Student: The target is acyl carrier protein from Alphaproteobacteria: MTTPLTDAETLRAWLKSYISAVLDLEADTVSTAVPFDSYGLDSVEAVIMAGVMEEEFSIRIDPTMVFEDPSIDGLVKALQGAGLVR

The starting binder is: RNRIIRAAEQLIRYLEENDEISAEDAVHIVDTIIEMAEKILEEDDGDHAEEIIELIQELMELKADIKENGVSPEQKERIIEILRKAIEILQ

Computed backbone of the complex, before any changes:
Amino acid sequence: MTTPLTDAETLRAWLKSYISAVLDLEADTVSTAVPFDSYGLDSVEAVIMAGVMEEEFSIRIDPTMVFEDPSIDGLVKALQGAGLVR
Amino acid sequence: RNRIIRAAEQLIRYLEENDEISAEDAVHIVDTIIEMAEKILEEDDGDHAEEIIELIQELMELKADIKENGVSPEQKERIIEILRKAIEILQ
Repeated sequence: MTTPLTDAETLRAWLKSYISAVLDLEADTVSTAVPFDSYGLDSVEAVIMAGVMEEEFSIRIDPTMVFEDPSIDGLVKALQGAGLVR
Repeated sequence: RNRIIRAAEQLIRYLEENDEISAEDAVHIVDTIIEMAEKILEEDDGDHAEEIIELIQELMELKADIKENGVSPEQKERIIEILRKAIEILQ
């Protein structure tokens, strides 16, 4: 038995919503393609976000996934590469 | 704050679960801990300021050593100790 994987579009929407809520921004100002620090999400907050994602989606996320390509698209790509997101 | 504690706990668990960490990843972790310490310093009007500044200085030295020599088990344990101390200060 396998649980269906979260799709990338669902995850991008969740990330935009989370980041906009944390930073008190409009969701459409949160680009998926730019580095997190471009709109003010620092690395501490990015690690926190990964922990929230683990609980929300019941997946294991290494904190380093938010460091190497630190954008929404980069995180989604890393999770897809690890087989955690389709 | 509780959010900073959560971040510190995640980093500790990652470090404890992974025996081998690239120097690049270790530097990013140390930079994150430095940011964490800076946030604690901003929030703490109390007597922890000198202690926090000393931790930041240690972290900068660890980062330079890791860049030159890579990550050792001893350095990894010291990073974990610093994270645990940050949690203690916030509690």

Tutor: Every structure and binding effect we discuss is a computed prediction, not a measurement.

Student: The binder's Tyr14 rests on the target's Asp62, Pro63 and Thr64, while its Lys39 salt-bridges Asp42 and touches Val44. True or false: valine in place of Tyr14, with serine in place of Lys39, would boost affinity.

Tutor: False; predicted affinity falls sharply, and no reliable pose emerges. Losing the broad ring, the charge pair or both could be responsible.

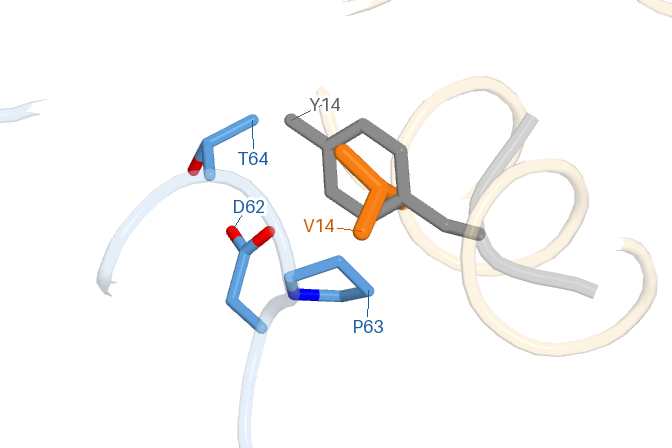
Valine in place of Tyr14 by Asp62, Pro63 and Thr64, with the old side chain gray, the new orange and target residues blue. In every panel, a dashed line is a polar contact in that particular model; the discussion ignores those that don't recur across predictions.

Student: Arg3 salt-bridges the target's Glu45 and touches Ile48; Glu17 pairs with its Arg60. Assume histidine replaces Arg3 and methionine replaces Glu17. Is binding predicted to drop?

Tutor: Yes, it is. The binder shifts, putting His3 against the target's Val52 and Glu55, and Met17 against Pro63 and Thr64. The lost salt bridges may have held it in position.

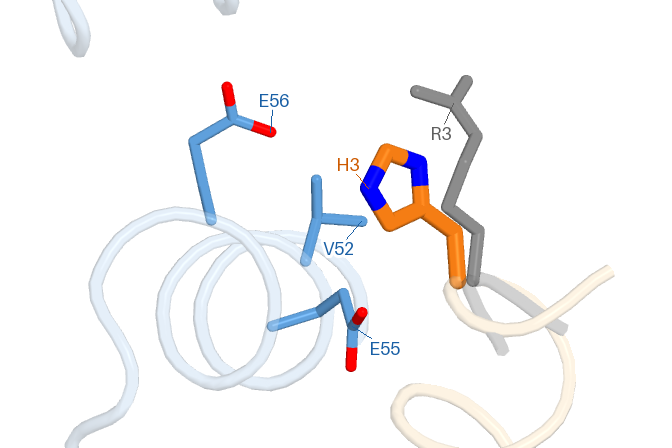
Histidine in place of Arg3, near the target's Val52, Glu55 and Glu56.

Student: Ala7 nestles against the target's Val47 and Ile48. How would glycine in its place change engagement?

Tutor: Predicted engagement is essentially unchanged. Gly7 only grazes those residues, so the methyl group seems dispensable. The starting design remains the incumbent, our best so far.

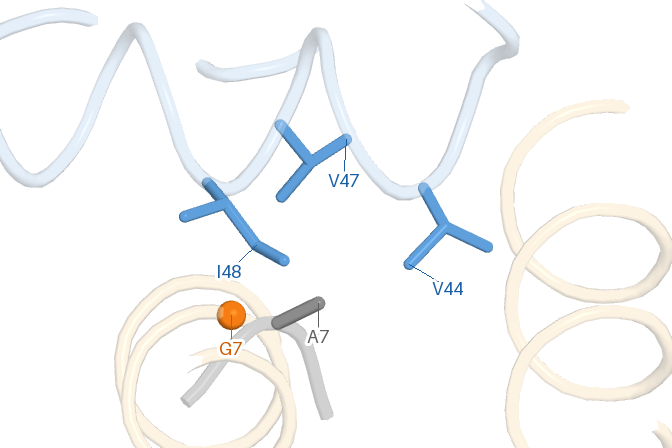
Glycine in place of Ala7, by the target's Val44, Val47 and Ile48.

Student: Does binding get worse or better with glutamine in place of both Arg3 and Glu17, the partners of the target's Glu45 and Arg60?

Tutor: Worse, the predictions say, with no dependable pose. Glutamine can hydrogen-bond but is uncharged, which suggests that at least one of those charges matters.

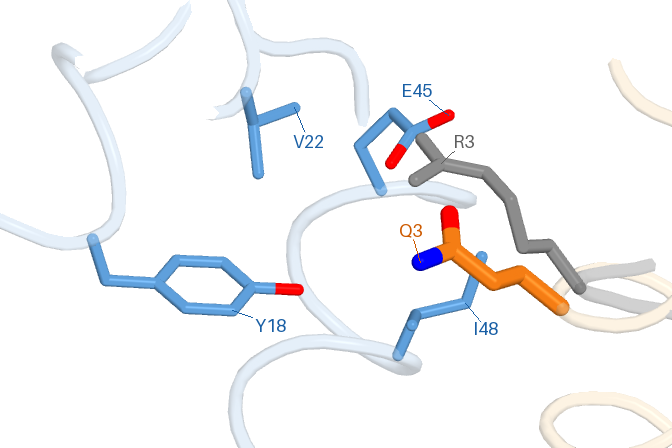
Glutamine in place of Arg3, overlaid near the target's Tyr18, Val22, Glu45 and Ile48.

Student: Tyr14 covers the target's Asp62 through Thr64, and Asp25 also touches Thr64. True or false: phenylalanine in place of Tyr14, with glycine in place of Asp25, would raise affinity.

Tutor: False; predicted affinity stays about level. Phe14 lies against the target's Val47 and Pro63, while Gly25 makes no lasting contact. An aromatic ring without the hydroxyl appears sufficient.

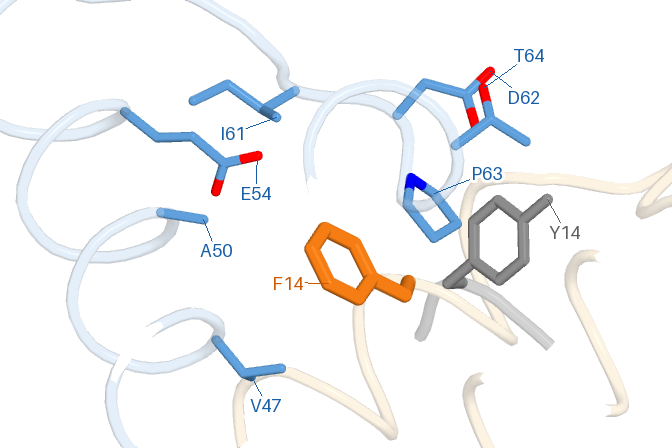
Phenylalanine in place of Tyr14, amid the target's Val47, Asp62, Pro63 and Thr64.

Student: Assume glutamate in place of Ala7, against the target's Val47 and Ile48. Is binding predicted to drop?

Tutor: Yes, steeply, and the model finds no convincing pose. Glutamate probably forces bulk and charge into a tight, greasy spot on an acidic target.

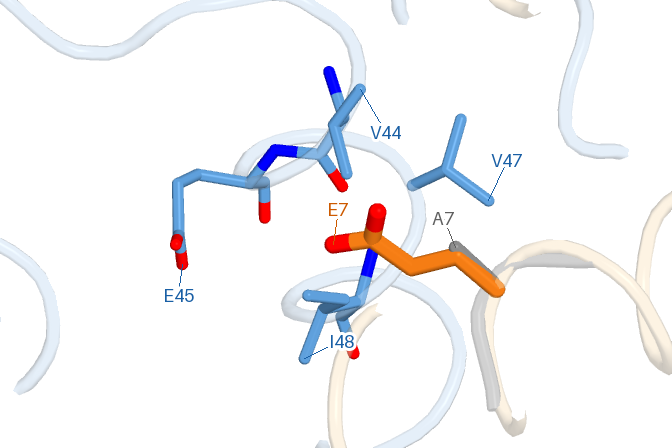
Glutamate in place of Ala7, overlaid near the target's Val44, Glu45, Val47 and Ile48.

Student: How would methionine in place of Arg3 and serine in place of Glu17, which pair with the target's Glu45 and Arg60, change engagement?

Tutor: They weaken predicted engagement. The binder slides, Met3 meets the target's Val52, and Ser17 has no steady partner. Hydrophobic contact apparently cannot make up for the two salt bridges.

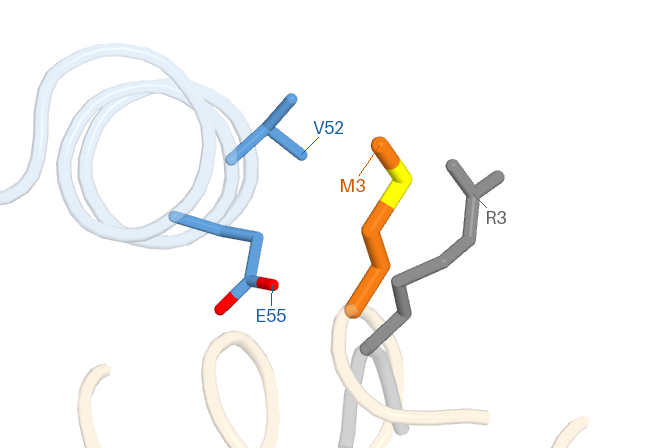
Methionine in place of Arg3, near the target's Val52 and Glu55.

Student: Glu35 hydrogen-bonds to the side chain and backbone of the target's Ser43, close to the like-charged Asp42. Is binding worse or better with asparagine in its place?

Tutor: Most likely neither. In the model, Asn35 keeps a bond to Ser43 but loses the backbone one, perhaps offsetting the relief from repulsion.

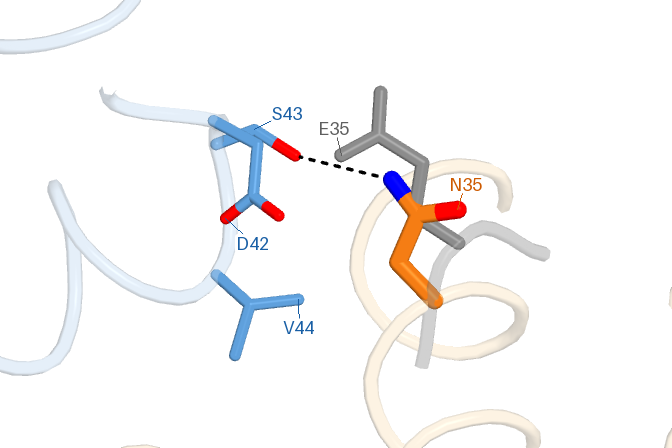
Asparagine in place of Glu35, by the target's Asp42, Ser43 and Val44.

Student: Glu17 pairs with the target's Arg60, and Met36 leans on its Val44. True or false: aspartate in place of Glu17, with glycine in place of Met36, would boost affinity.

Tutor: False; computed affinity holds about level. Asp17 keeps the salt bridge, so charge seems to count more than length. Gly36 hardly reaches Val44, at little apparent cost.

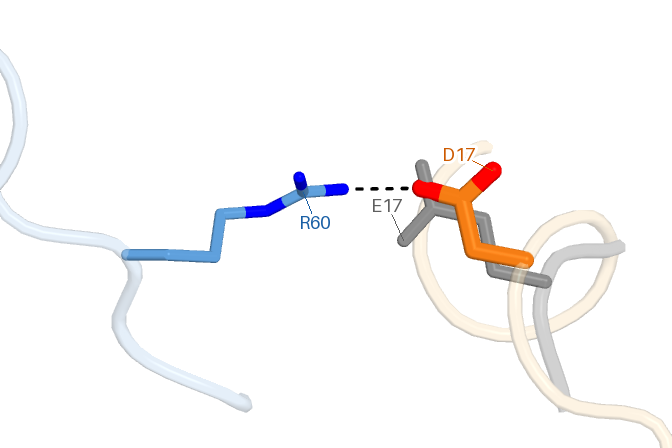
Aspartate in place of Glu17, beside the target's Arg60.

Student: Ile4 just brushes the target's Ile48, and Tyr14 covers Asp62 through Thr64. Assume alanine replaces Ile4 and lysine replaces Tyr14. Is binding predicted to drop?

Tutor: Yes, and the pose becomes uncertain. Lysine plausibly covers the target's Pro63 less well than a ring does, though Ala4 may share the blame.

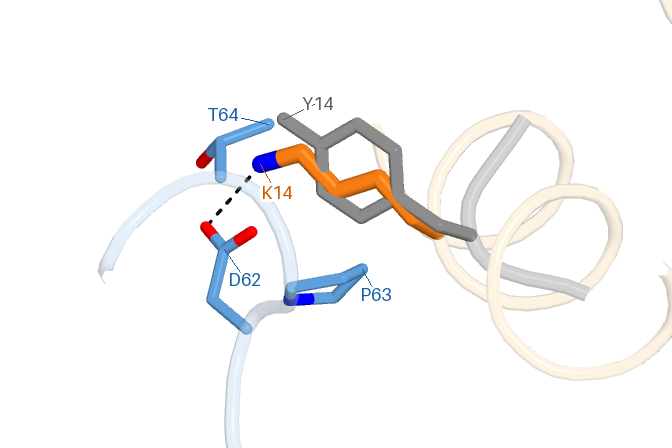
Lysine in place of Tyr14, by the target's Asp62, Pro63 and Thr64.

Student: Asn2, in a loop, has no steady target contact. Gln10 touches the target's Val47 and hydrogen-bonds to its backbone. How would proline in place of Asn2 and leucine in place of Gln10 change engagement?

Tutor: They greatly strengthen predicted engagement, giving a new incumbent. Leu10 settles against the target's Val47, Ala50 and Pro63; the binder's Arg6 reaches Gly51, and its Arg13 bonds to Ile61's backbone. Pro2 stays off the interface. Leucine suits this nonpolar patch, but neither substitution is tested alone.

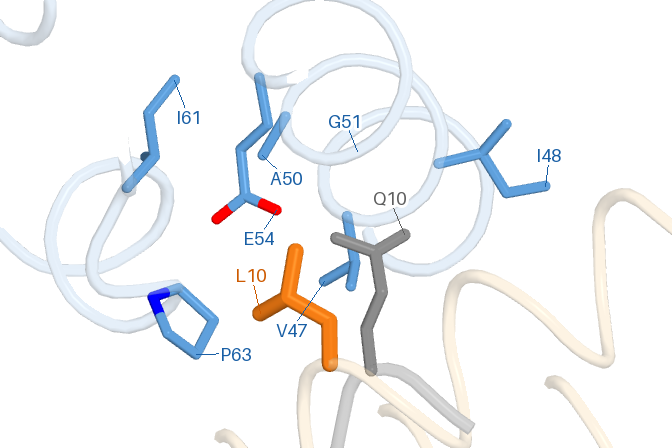
Leucine in place of Gln10, amid the target's Val47, Ala50, Gly51 and Pro63.

Student: In that incumbent, Ala7 touches the target's Val47 and Ile48, and His28 its Phe67. Is binding worse or better with glycine in place of Ala7 and asparagine in place of His28?

Tutor: Better, by prediction, and both carry forward. Gly7 skims its neighbors, Asn28 keeps Phe67, and the binder's Ile29 joins it there, while Leu10 reaches the target's Glu54. Smaller side chains may allow a closer fit. Glycine alone was neutral earlier, but in a different background, so the credit is unclear.

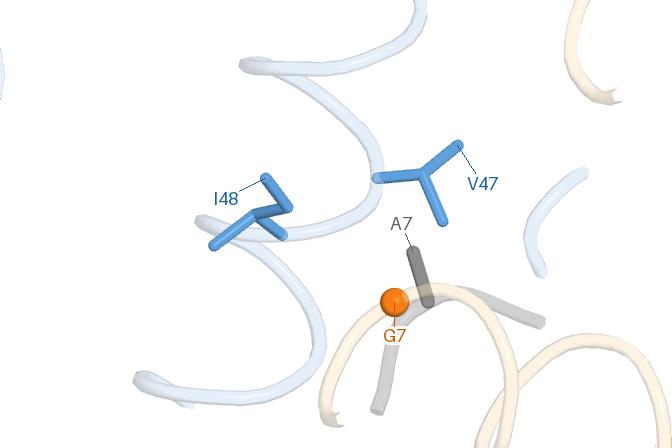
Glycine in place of Ala7, by the target's Val47 and Ile48.

Student: Arg13 salt-bridges the target's Glu54, bonds to Ile61's backbone and lies against the like-charged Arg60. Glu35 bonds to Ser43, near Asp42. True or false: tryptophan in place of Arg13, with aspartate in place of Glu35, would boost affinity.

Tutor: False; predicted affinity plunges, leaving no trustworthy pose. Tryptophan cannot reproduce arginine's charge pairing, a likely cause, although Asp35 could contribute.

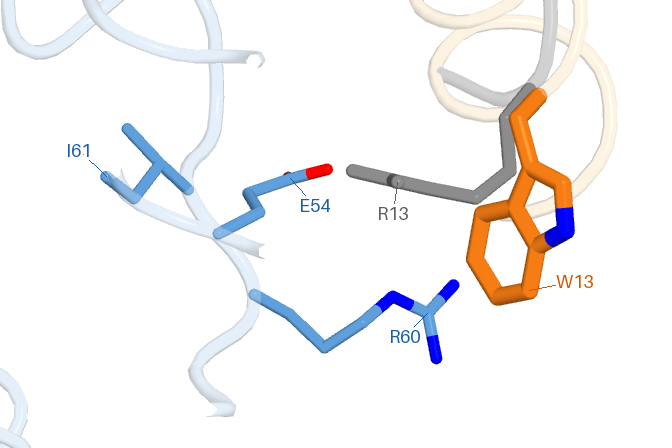
Tryptophan in place of Arg13, overlaid near the target's Glu54, Arg60 and Ile61.

Student: Asp25 touches the target's Thr64, close to its Glu68. Assume asparagine in its place. Is binding predicted to drop?

Tutor: No, it's predicted to rise, and this becomes the incumbent. Asn25 keeps Thr64, though Leu10 lets go of the target's Glu54. The amide probably removes repulsion from Glu68 while preserving shape.

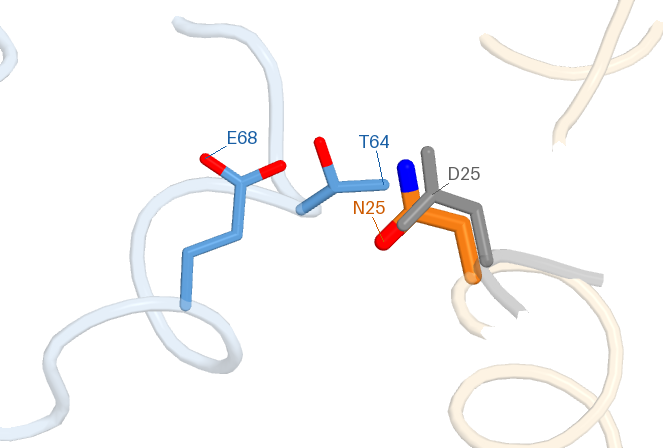
Asparagine in place of Asp25, by the target's Thr64 and Glu68.

Student: Arg3 now engages the target's Tyr18, Glu45 and Ile48. Arg6 touches Gly51 and Val52 and salt-bridges Glu55. How would proline in place of Arg3 and tryptophan in place of Arg6 change engagement?

Tutor: They weaken predicted engagement. Pro3 retains only Ile48; Trp6 covers the same three target residues without the charge pair. Two salt bridges and the hydrogen bond to Tyr18 vanish together, so the cause is hard to isolate.

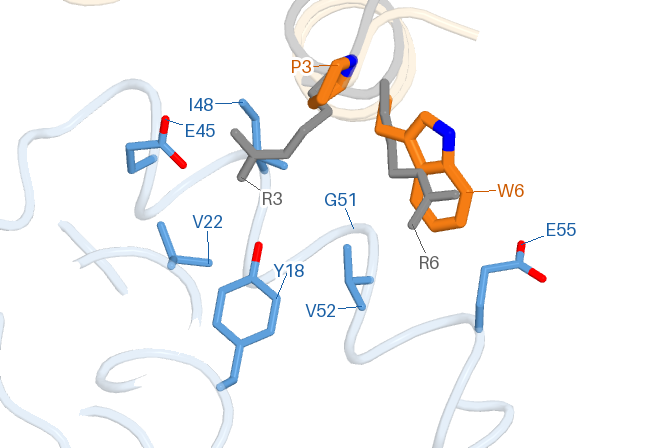
Tryptophan in place of Arg6 and proline in place of Arg3, near the target's Tyr18, Glu45, Ile48, Gly51 and Glu55.

Student: Is binding worse or better with just isoleucine in place of Arg6, which contacts the target's Gly51, Val52 and Glu55?

Tutor: Better, most likely, so it carries forward. In the model, Ile6 touches only Gly51, and the contacts don't explain the gain. Still, the Glu55 bridge looks expendable, hinting that the previous variant suffered from losing Arg3 or from tryptophan's bulk.

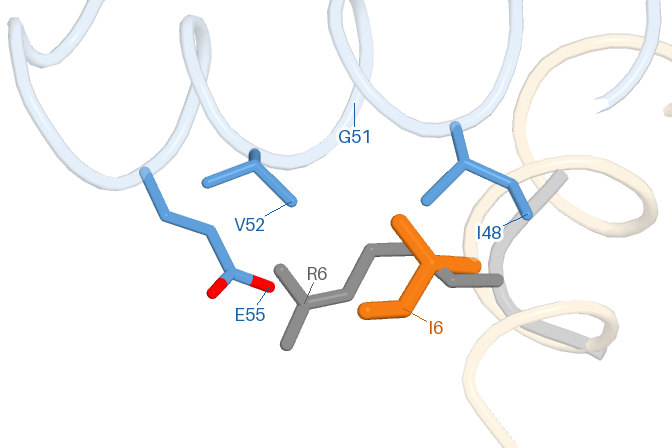
Isoleucine in place of Arg6, by the target's Ile48, Gly51, Val52 and Glu55.

Student: Which design is best overall?

Tutor: That one, carrying Pro2, Ile6, Gly7, Leu10, Asn25 and Asn28. It is predicted to bind far better than the start, with a confidently modelled interface: RPRIIIGAELLIRYLEENDEISAENAVNIVDTIIEMAEKILEEDDGDHAEEIIELIQELMELKADIKENGVSPEQKERIIEILRKAIEILQ

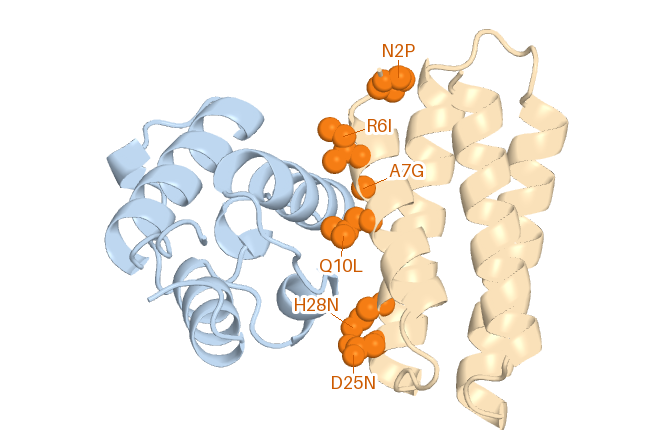
The final complex, with target pale blue, binder pale orange and substituted side chains as orange spheres.

Student: What does this target want from a binder?

Tutor: On the binder's first helix, the predictions favor a nonpolar center: Leu10 and Leu11 over the target's Val47, Ala50 and Pro63, an aromatic ring at 14, isoleucine at 6 over Gly51, and glycine or alanine at 7. Around it they favor charge pairs: Arg3 with the target's Glu45, Arg13 with Glu54, and an acid at 17 with Arg60.

On the second helix, they favor neutral Asn25, which hydrogen-bonds to the target's Glu68 in the final model, and Asn28 and Ile29 on Phe67. The binder's Thr32 and Lys39 hold the target's Ser43 and Asp42, while positions 35 and 36 seem more forgiving.

They argue against glutamate at 7, aspartate at 25, losing the ring at 14 and stripping the charges from 3, 13 and 17, though the last two warnings rest on paired substitutions.